Nanobody mutations against receptor-type tyrosine-protein phosphatase U

The surface that this nanobody covered on receptor-type tyrosine-protein phosphatase U was made of strands and adjoining loops, drawn mostly from near the two ends of the target sequence. It mixed nonpolar side chains with polar and charged ones. Every structure here was predicted, and each verdict on binding came from evaluating those models rather than from experiment.

Target sequence: MRAPKGLAFAEIQARQLTLQWEPLGYNVTRCHTYTVSLCYHYTLGSSHNQTVRECVKMERGVSRYTIKNLLPYRNVHVRLVLTNPEGRKEGKEVTFQTDEDGKSPL

Starting nanobody: QVQLVESGGGLVQAGGSLRLSCAASRSISRFYAMGWYRQAPGKQRELVADINYRDRPKYADSVKGRFTIARDNAKNTAYLQMNSLKPEDTAVYYCNARVGFRDSDDLWGQGTQVTVSS

The two are predicted to dock like this:
């Protein structure tokens, strides 16, 4: 059993990222105990010691999530994690960048 | 998982036109940019054109005014209209899509040959 694939953005904003991924198949989700978490990290400043790390547990069947309270113009490193009784499986990490504050209208 | 499907290459006489297409195969994914690189024999792969998620195009100097890139977000498809083709445009053209902000997040097409005869 693997972490969901196809992690990509749906919306990019200065302080939020809306992300989406391919849902797990019905045969996988119907018959198995599992948890999917969206885990991400980013640096608050130029200092290595100011890294924020968070994991958010997804409700069953969710394939879209908005990360809020981000900083503008920051790289956010995101991965999906599947956990079941056999262990923990991490998906490929994808890096997204938030917009600059005060972006042009339209 | 997601694959890029390219079409539109071929052989054309100098001064002619071709239109390349590149579509994401089966995804609701969005991309930071989609576009084309090209590689002629004995040369390094170079950017030809891309269009980012805010519909801002970028072109190599050698193709400005002759090539136009556009994107259909509903179909996850990019198009490259190549006009006034020259023999030096002869190359393999590779579709590229940037899933994330790192180069390792890129997807690449298999390439399509464009040959411009004089």
């Amino acid at each position: 059993m693997r972490a969901p694939k196809g992690l990509a953005f749906a919306e990019i904003q200065a302080r939020q990222l809306t992300l989406q991924w391919e849902p797990l198949g019905y045969n996988v989700t119907r018959c198995h105990t599992y948890t999917v978490s969206l885990c991400y990290h980013y640096t608050l400043g130029s200092s290595h010691n100011q890294t924020v790390r968070e994991c958010v547990k997804m409700e069953r069947g969710v394939s879209r999530y908005t990360i809020k309270n981000l900083l503008p113009y920051r790289n956010v490193h995101v991965r999906l994690v599947l956990t079941n009784p056999e262990g923990r499986k991490e998906g490929k990490e994808v890096t997204f960048q938030t917009d600059e504050d005060g972006k042009s209208p339209l | 998982q997601v694959q890029l499907v390219e079409s539109g290459g071929g052989l054309v006489q100098a001064g002619g036109s071709l239109r390349l297409s590149c579509a994401a195969s089966r995804s609701i994914s969005r991309f930071y940019a989609m576009g084309w690189y090209r590689q002629a024999p004995g040369k390094q792969r170079e950017l030809v054109a891309d269009i980012n998620y805010r519909d801002r195009p970028k072109y190599a100097d050698s193709v400005k005014g002759r090539f136009t890139i556009a994107r259909d977000n509903a179909k996850n498809t990019a198009y490259l209209q190549m006009n006034s083709l020259k023999p030096e445009d002869t190359a393999v053209y590779y579709c590229n899509a940037r899933v994330g902000f790192r180069d390792s997040d890129d997807l690449w097409g298999q390439g399509t040959q464009v040959t411009v005869s004089s």

Residues are numbered sequentially along each chain, without an antibody numbering scheme, and all mutations were in the binder. At the start, its three binding loops all reached the target. CDR1 lay over target F9, I12, Q20 and F96, CDR2 approached target F9 and D99, and CDR3 ran along the target segment from K92 to Q97. Each candidate was made from the running best and compared with it.

Candidate 1. With R30G in CDR1 and V99I and F101I in CDR3, predicted affinity increased. Binder R30 had packed against target F9 and hydrogen-bonded to the A10 backbone, whereas glycine only grazed A8 and F9. Binder position 99 stayed in light contact with target L7, V94 and F96. Binder I101 kept the backbone hydrogen bond to target T95 and the packing on T95 and Q97, and added N75. That fit may have outweighed the lost hydrogen bonds, which also included binder I28 to target Q20 and binder Y53 to target D99, but no mutation could be credited alone. All three were carried forward.

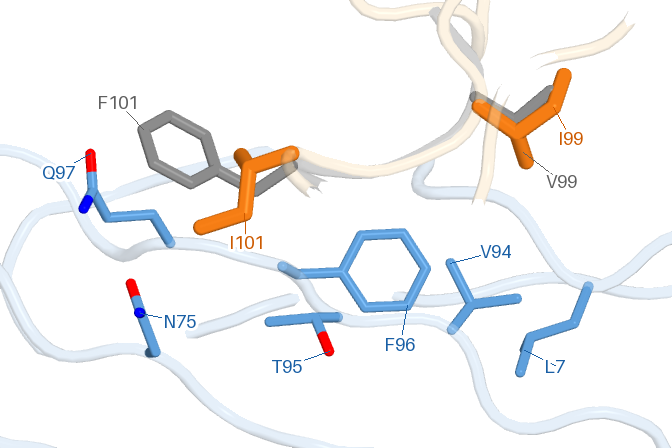
F101I and V99I near target L7, N75, V94, T95, F96 and Q97, with old side chains gray, new ones orange and target residues blue. Only one of the repeated predictions is pictured each time, with dashes for its possible hydrogen bonds; the text follows the consensus of the predictions, so the two can differ.

Candidate 2. D55N, in CDR2, was predicted to be neutral. Neither aspartate nor asparagine made steady contact with the target, so the negative charge probably mattered little there. The running best was unchanged.

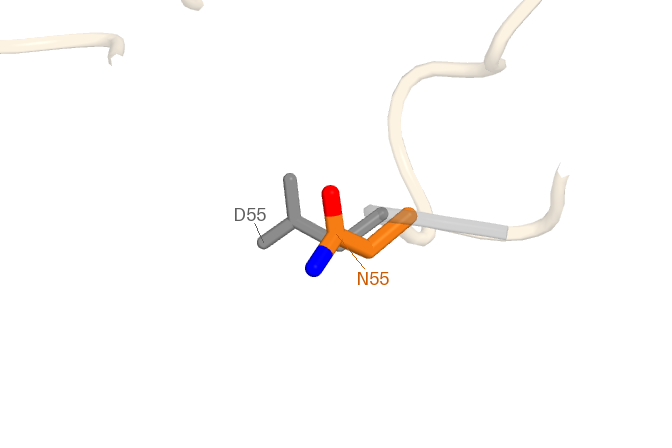
D55N, with no target residue close enough to be drawn.

Candidate 3. D55N together with the CDR3 mutations R98K, R102S and D106S ranked higher. Binder positions 55, 98 and 106 had no steady target contact before or after. Binder R102 had formed a salt bridge with target E93 and a hydrogen bond with T95, while serine merely brushed T95. Elsewhere, binder Y53 regained its hydrogen bond to target D99, but binder I101 left target N75 and binder R56 came near the like-charged target K103. These mixed changes did not clearly explain the gain, though the salt bridge was evidently dispensable. All four mutations entered the running best.

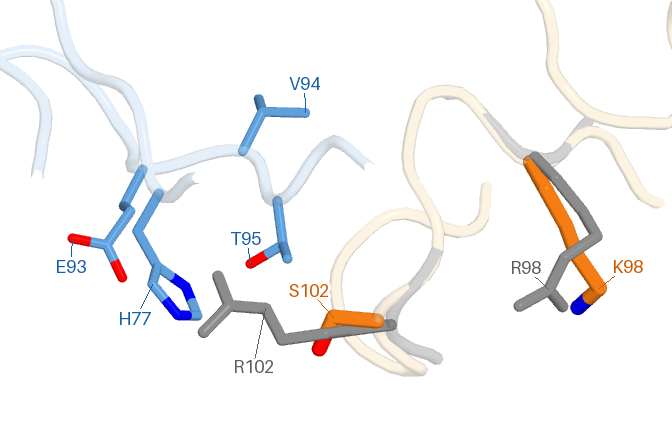
R102S and R98K, shown with target H77, E93, V94 and T95.

Candidate 4. G30S and Y32H in CDR1, with I101L and S104G in CDR3, were expected to hurt. Binder H32 still packed on target F9, I12 and F96 but lacked tyrosine's hydrogen bond to the Q97 backbone. Binder L101 kept its backbone bond to target T95 while losing the packing there. Binder S30 made only glancing contacts, and binder G104 preserved the backbone bond to target K92. The losses at 32 and 101 were plausible causes, apparently not offset by a new bond from binder R54 to the target I12 backbone. None was kept.

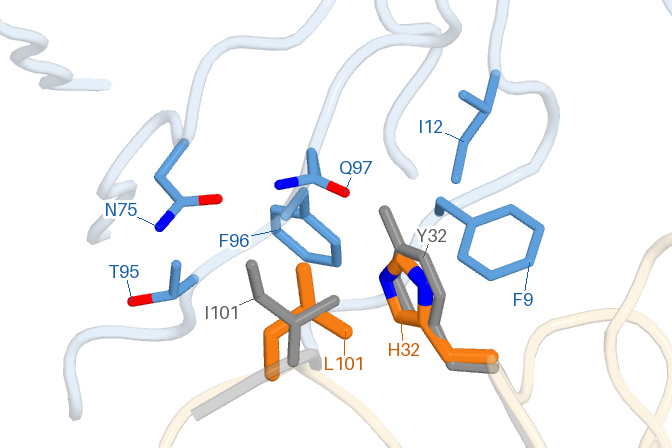
Y32H and I101L beside target F9, I12, N75, T95, F96 and Q97.

Candidate 5. I101F, restoring the original CDR3 residue, ranked lower. Phenylalanine retained isoleucine's backbone bond to target T95 and its packing on T95 and Q97, and even reached F96. The contacts therefore did not explain the decline, although a compact, branched side chain may have suited this strand better than a flat ring. Isoleucine stayed.

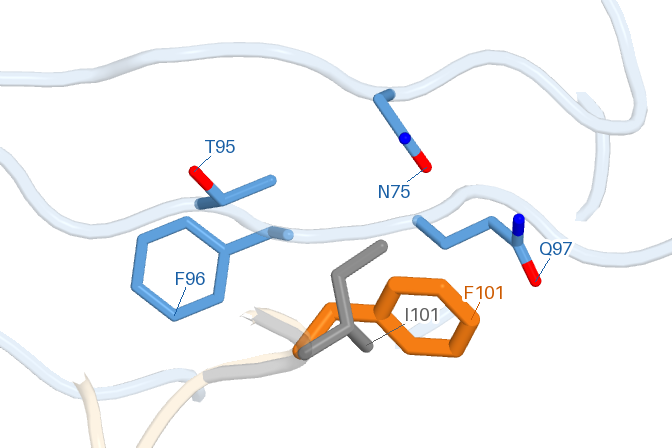
I101F with target N75, T95, F96 and Q97.

Candidate 6. S104R in CDR3 left predicted affinity about the same. Both serine and arginine hydrogen-bonded to target K92 through the binder's backbone, which probably explained why such different side chains were tolerated. The running best kept serine.

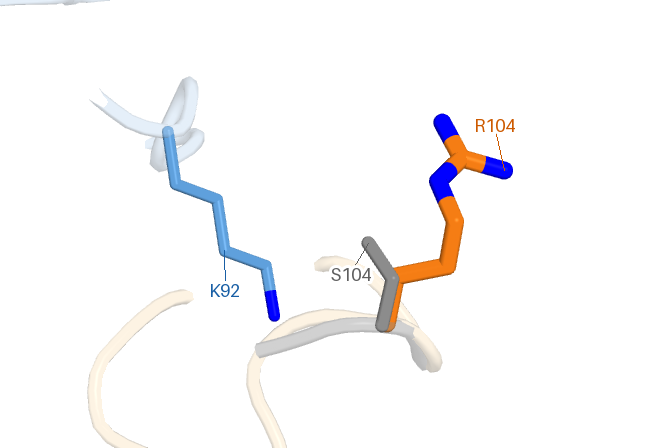
S104R next to target K92.

Candidate 7. The CDR1 mutation Y32K was predicted to be strongly deleterious. Tyrosine had packed on target F9, I12 and F96 and hydrogen-bonded to the Q97 backbone. Lysine kept only F9, and binder D105 also lost its bond to the target T95 backbone. A flexible, charged chain was probably a poor substitute for a ring on this nonpolar patch. The mutation was discarded.

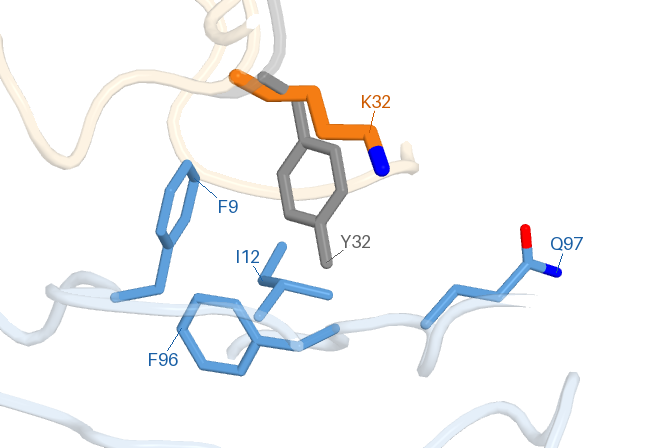
Y32K among target F9, I12, F96 and Q97.

Candidate 8. With D105A in CDR3, predicted affinity decreased sharply. Aspartate had packed on target V94 and hydrogen-bonded to the T95 backbone, but alanine made no steady contact. A carboxylate can accept a hydrogen bond from a strand's exposed backbone and a methyl group cannot, so the mutation likely removed an anchor for the loop. Aspartate was retained.

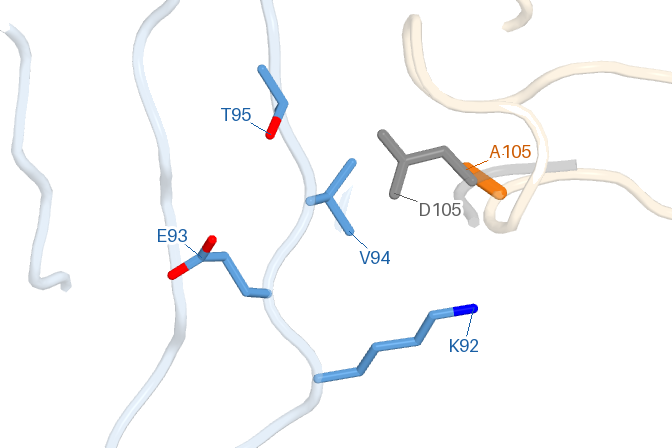
D105A alongside target K92, E93, V94 and T95.

Candidate 9. S29D and Y32F in CDR1, plus R54H in CDR2, ranked lower. Binder position 29 only grazed target F9 in either form. Binder F32 preserved the ring's packing but had no hydroxyl to bond with the target Q97 backbone. Binder H54 replaced arginine's salt bridge to target D99 with a hydrogen bond and no longer packed on target L106. Either polar loss could have contributed, even though a like-charge approach to target K103 disappeared. The running best stood.

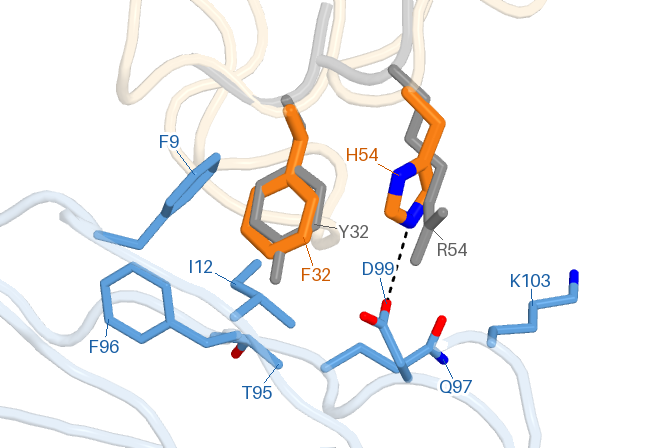
Y32F and R54H with target F9, I12, F96, Q97, D99 and K103.

Candidate 10. Y53L in CDR2, combined with I99M, I101Y and D105M in CDR3, was expected to hurt greatly. The model could not place this binder reliably, so its new contacts were unknown. The mutations removed the side chains that had linked binder Y53 to target D99 and binder D105 to the target T95 backbone. The aspartate's loss was a reasonable suspect after candidate 8, but blame could not be assigned. The set was dropped.

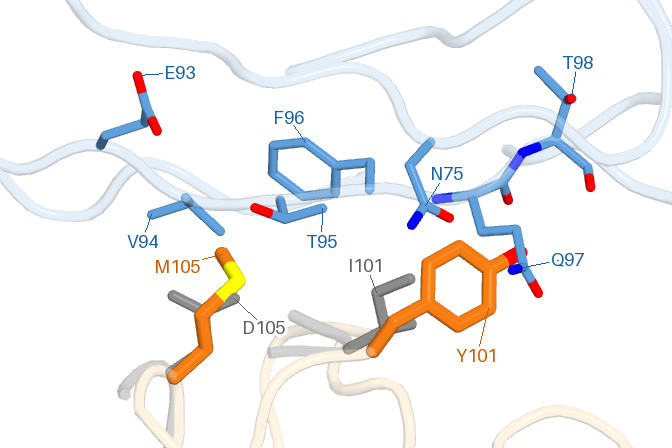
I101Y and D105M laid onto the earlier design's pose, near target N75, E93, V94, T95, F96 and Q97.

Candidate 11. Four CDR3 mutations, I99V, I101F, S102R and S106E, ranked far lower. The first three restored starting residues. Binder V99 lost a faint contact with target L7, binder F101 kept isoleucine's contacts, and binder R102 packed on target T95 without recovering its salt bridge to E93. Binder position 106 still had no steady contact. I101F had been unfavorable alone, but these small contact changes did not account for so large a drop. Nothing was carried forward.

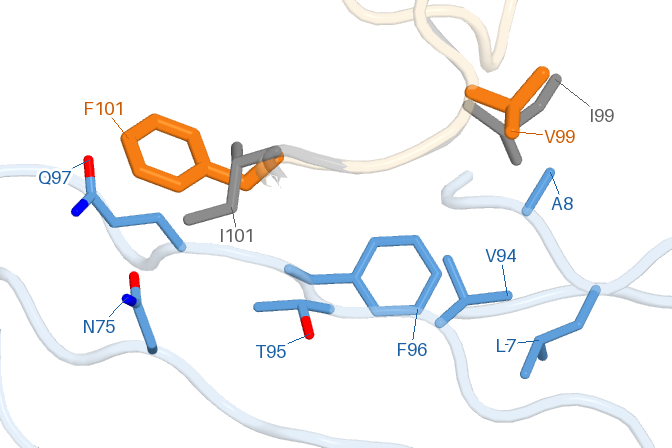
I101F and I99V with target L7, A8, N75, V94, T95, F96 and Q97.

Candidate 12. For I101N in CDR3, predicted affinity decreased substantially. Asparagine kept the backbone bond to target T95, still packed on T95 and Q97, and added a hydrogen bond to N75, so no lost contact explained the result. One possibility was that shielding a polar amide from water cost more than the new bond repaid. Together with candidate 5, this suggested that both nonpolar character and shape mattered. Isoleucine remained.

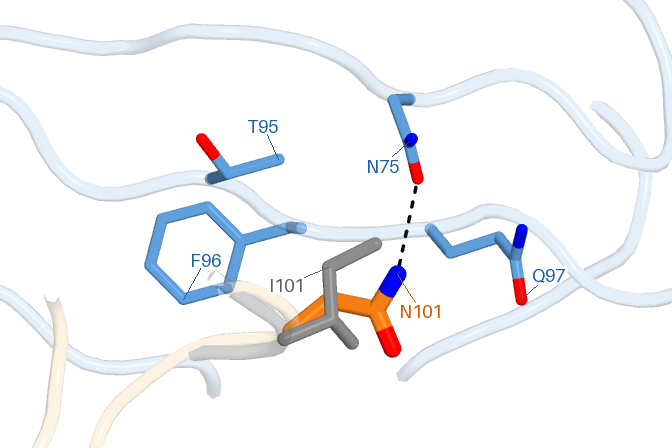
I101N facing target N75, T95, F96 and Q97.

Candidate 13. S29Y, in CDR1, was predicted to be beneficial. Serine had just brushed target F9, and tyrosine brushed A8 and Q20 as well. Such light contacts offered little explanation, though the ring might have covered the rim of the site or influenced the loop's shape. This candidate became the running best.

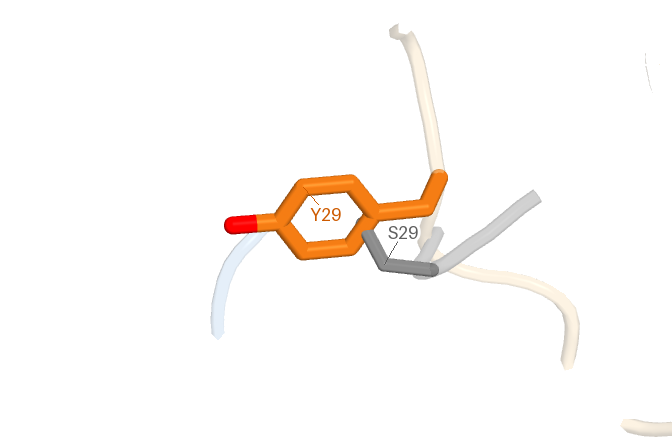
S29Y, with no target residue near enough to appear.

Candidate 14. F31D in CDR1, R54Q in CDR2, and I99F and I101S in CDR3 together ranked much lower. No trustworthy binding pose emerged. In the running best, binder F31 had grazed target F9, binder R54 had paired with target D99, binder I99 had packed on target A8, and binder I101 had rested on target N75, T95 and Q97. Losing the salt bridge or making position 101 polar might have been responsible, but the effects could not be separated. All four were set aside.

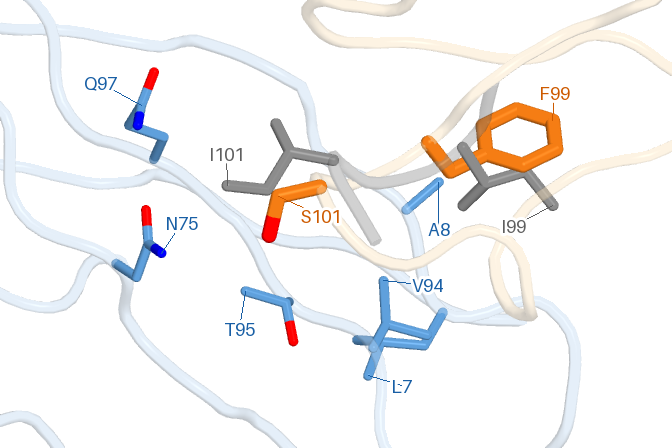
I99F and I101S laid onto the earlier design's pose, with target L7, A8, N75, V94, T95 and Q97.

Candidate 15. Y29S, Y32F and A33L in CDR1, with I101Y in CDR3, were predicted to be highly deleterious. The binder's placement was too uncertain for its contacts to be read. The set undid the favorable mutation at 29, removed the hydroxyl that had bonded to the target Q97 backbone, and put a ring back at 101. It also enlarged binder A33, which had made no steady target contact. Any of these might have contributed, and none was adopted.

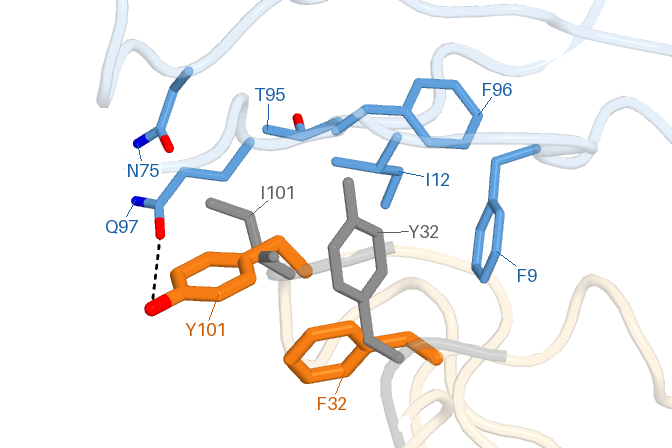
I101Y and Y32F with target F9, I12, N75, T95, F96 and Q97.

Candidate 16. Y53D in CDR2 was expected to hurt severely. Tyrosine had packed on target F9 and I12 while hydrogen-bonding to D99, whereas aspartate made only a faint contact with F9. The short, acidic side chain probably could not cover the nonpolar patch and was an unsuitable partner for the negatively charged target D99. Tyrosine was kept.

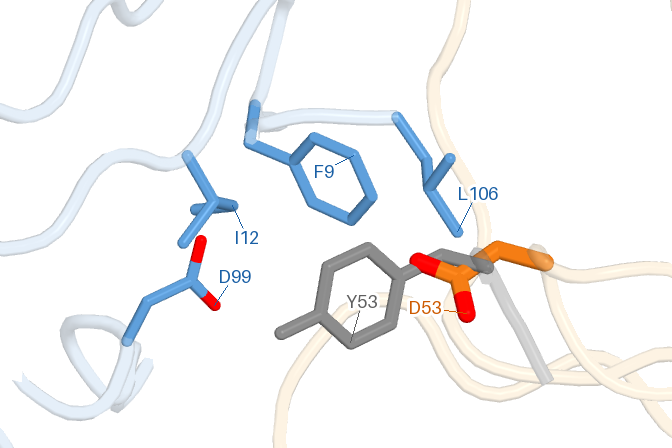
Y53D near target F9, I12, D99 and L106.

Candidate 17. With G30W in CDR1, predicted affinity decreased. Glycine had scarcely touched target A8 and F9, while tryptophan packed on F9 and A10, so the added contact did not explain the outcome. The loop may have preferred glycine's small size or backbone freedom. Glycine stayed in the running best.

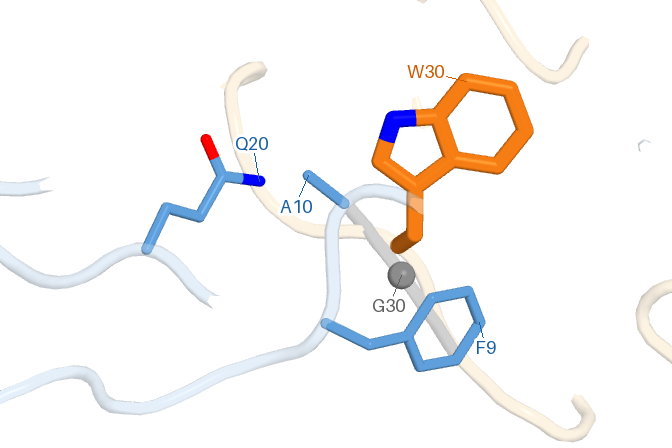
G30W beside target F9, A10 and Q20.

Candidate 18. I99L, S104E and D105F, all in CDR3, ranked far lower. Binder L99 traded packing on target A8 for light contacts with L7, V94 and F96, and binder E104 lost the backbone bond to target K92. Binder F105 packed on target K92, E93 and V94 but lacked aspartate's bond to the T95 backbone. Binder Y29 also settled against target Q20. Extra packing apparently could not replace the hydrogen bonds, in keeping with candidate 8, although no mutation was isolated. The running best was unchanged.

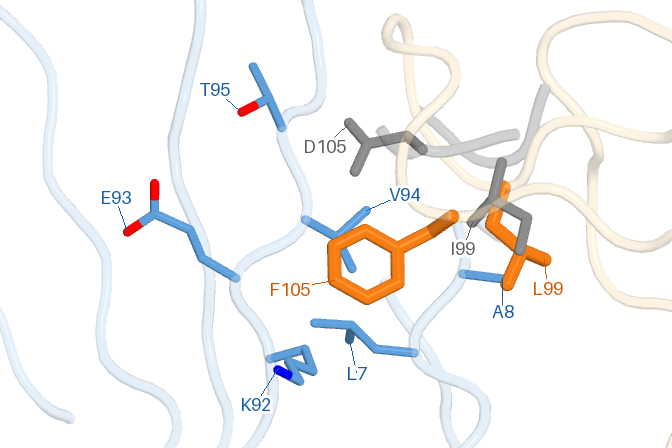
D105F and I99L with target L7, A8, K92, E93, V94 and T95.

Candidate 19. G30Y, F31Y and Y32F in CDR1, plus G100V in CDR3, were expected to hurt badly. The model found no dependable pose. Binder G30 had lain lightly against target A8 and F9, and binder G100 against target V94 and T95. Replacing both glycines may have crowded or stiffened the loops, and binder position 32 again lost its hydroxyl. The cause remained uncertain, and the mutations were rejected.

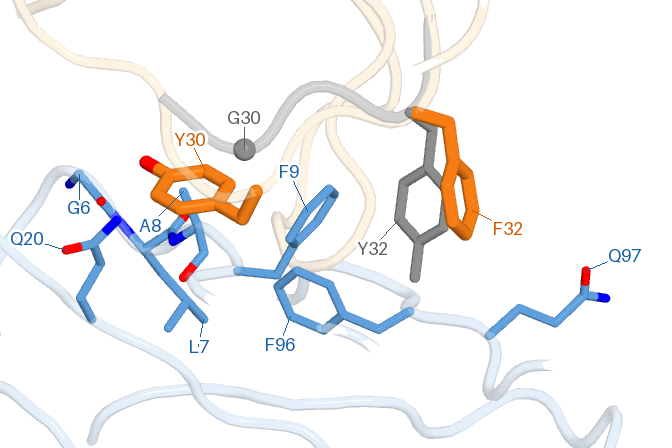
Y32F and G30Y laid onto the earlier design's pose, near target G6, L7, A8, F9, Q20, F96 and Q97.

Candidate 13 was the best design overall. It carried S29Y, R30G, D55N, R98K, V99I, F101I, R102S and D106S, ranked far higher than the starting nanobody, and had a confidently predicted interface.

Final nanobody: QVQLVESGGGLVQAGGSLRLSCAASRSIYGFYAMGWYRQAPGKQRELVADINYRNRPKYADSVKGRFTIARDNAKNTAYLQMNSLKPEDTAVYYCNAKIGISDSDSLWGQGTQVTVSS

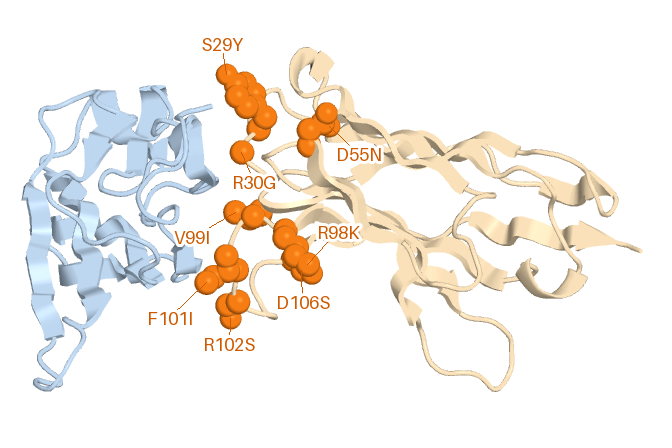
The whole final complex, with the target pale blue, the binder pale orange and side chains that differ from the start as orange spheres.

Against this target, the predictions favored tyrosines at binder positions 32 and 53. Their rings covered the nonpolar patch of target F9, I12 and F96, while their hydroxyls could reach the target Q97 backbone and D99, respectively. Binder R54 also paired with target D99, though it was never changed alone. Along the target strand containing T95, the predictions favored a compact, branched, nonpolar isoleucine at binder 101 and a hydrogen-bond-accepting aspartate at binder 105. Binder 104 worked through its backbone and accepted serine or arginine. Tyrosine at binder 29 and glycine at 30 were preferred for less clear reasons.

The predictions argued against lysine at binder 32, aspartate at 53, phenylalanine or asparagine at 101, alanine at 105 and tryptophan at 30. Added contacts did not reliably raise predicted affinity. The favored designs covered the nonpolar patch with rings and preserved the hydrogen bonds to the target's backbone.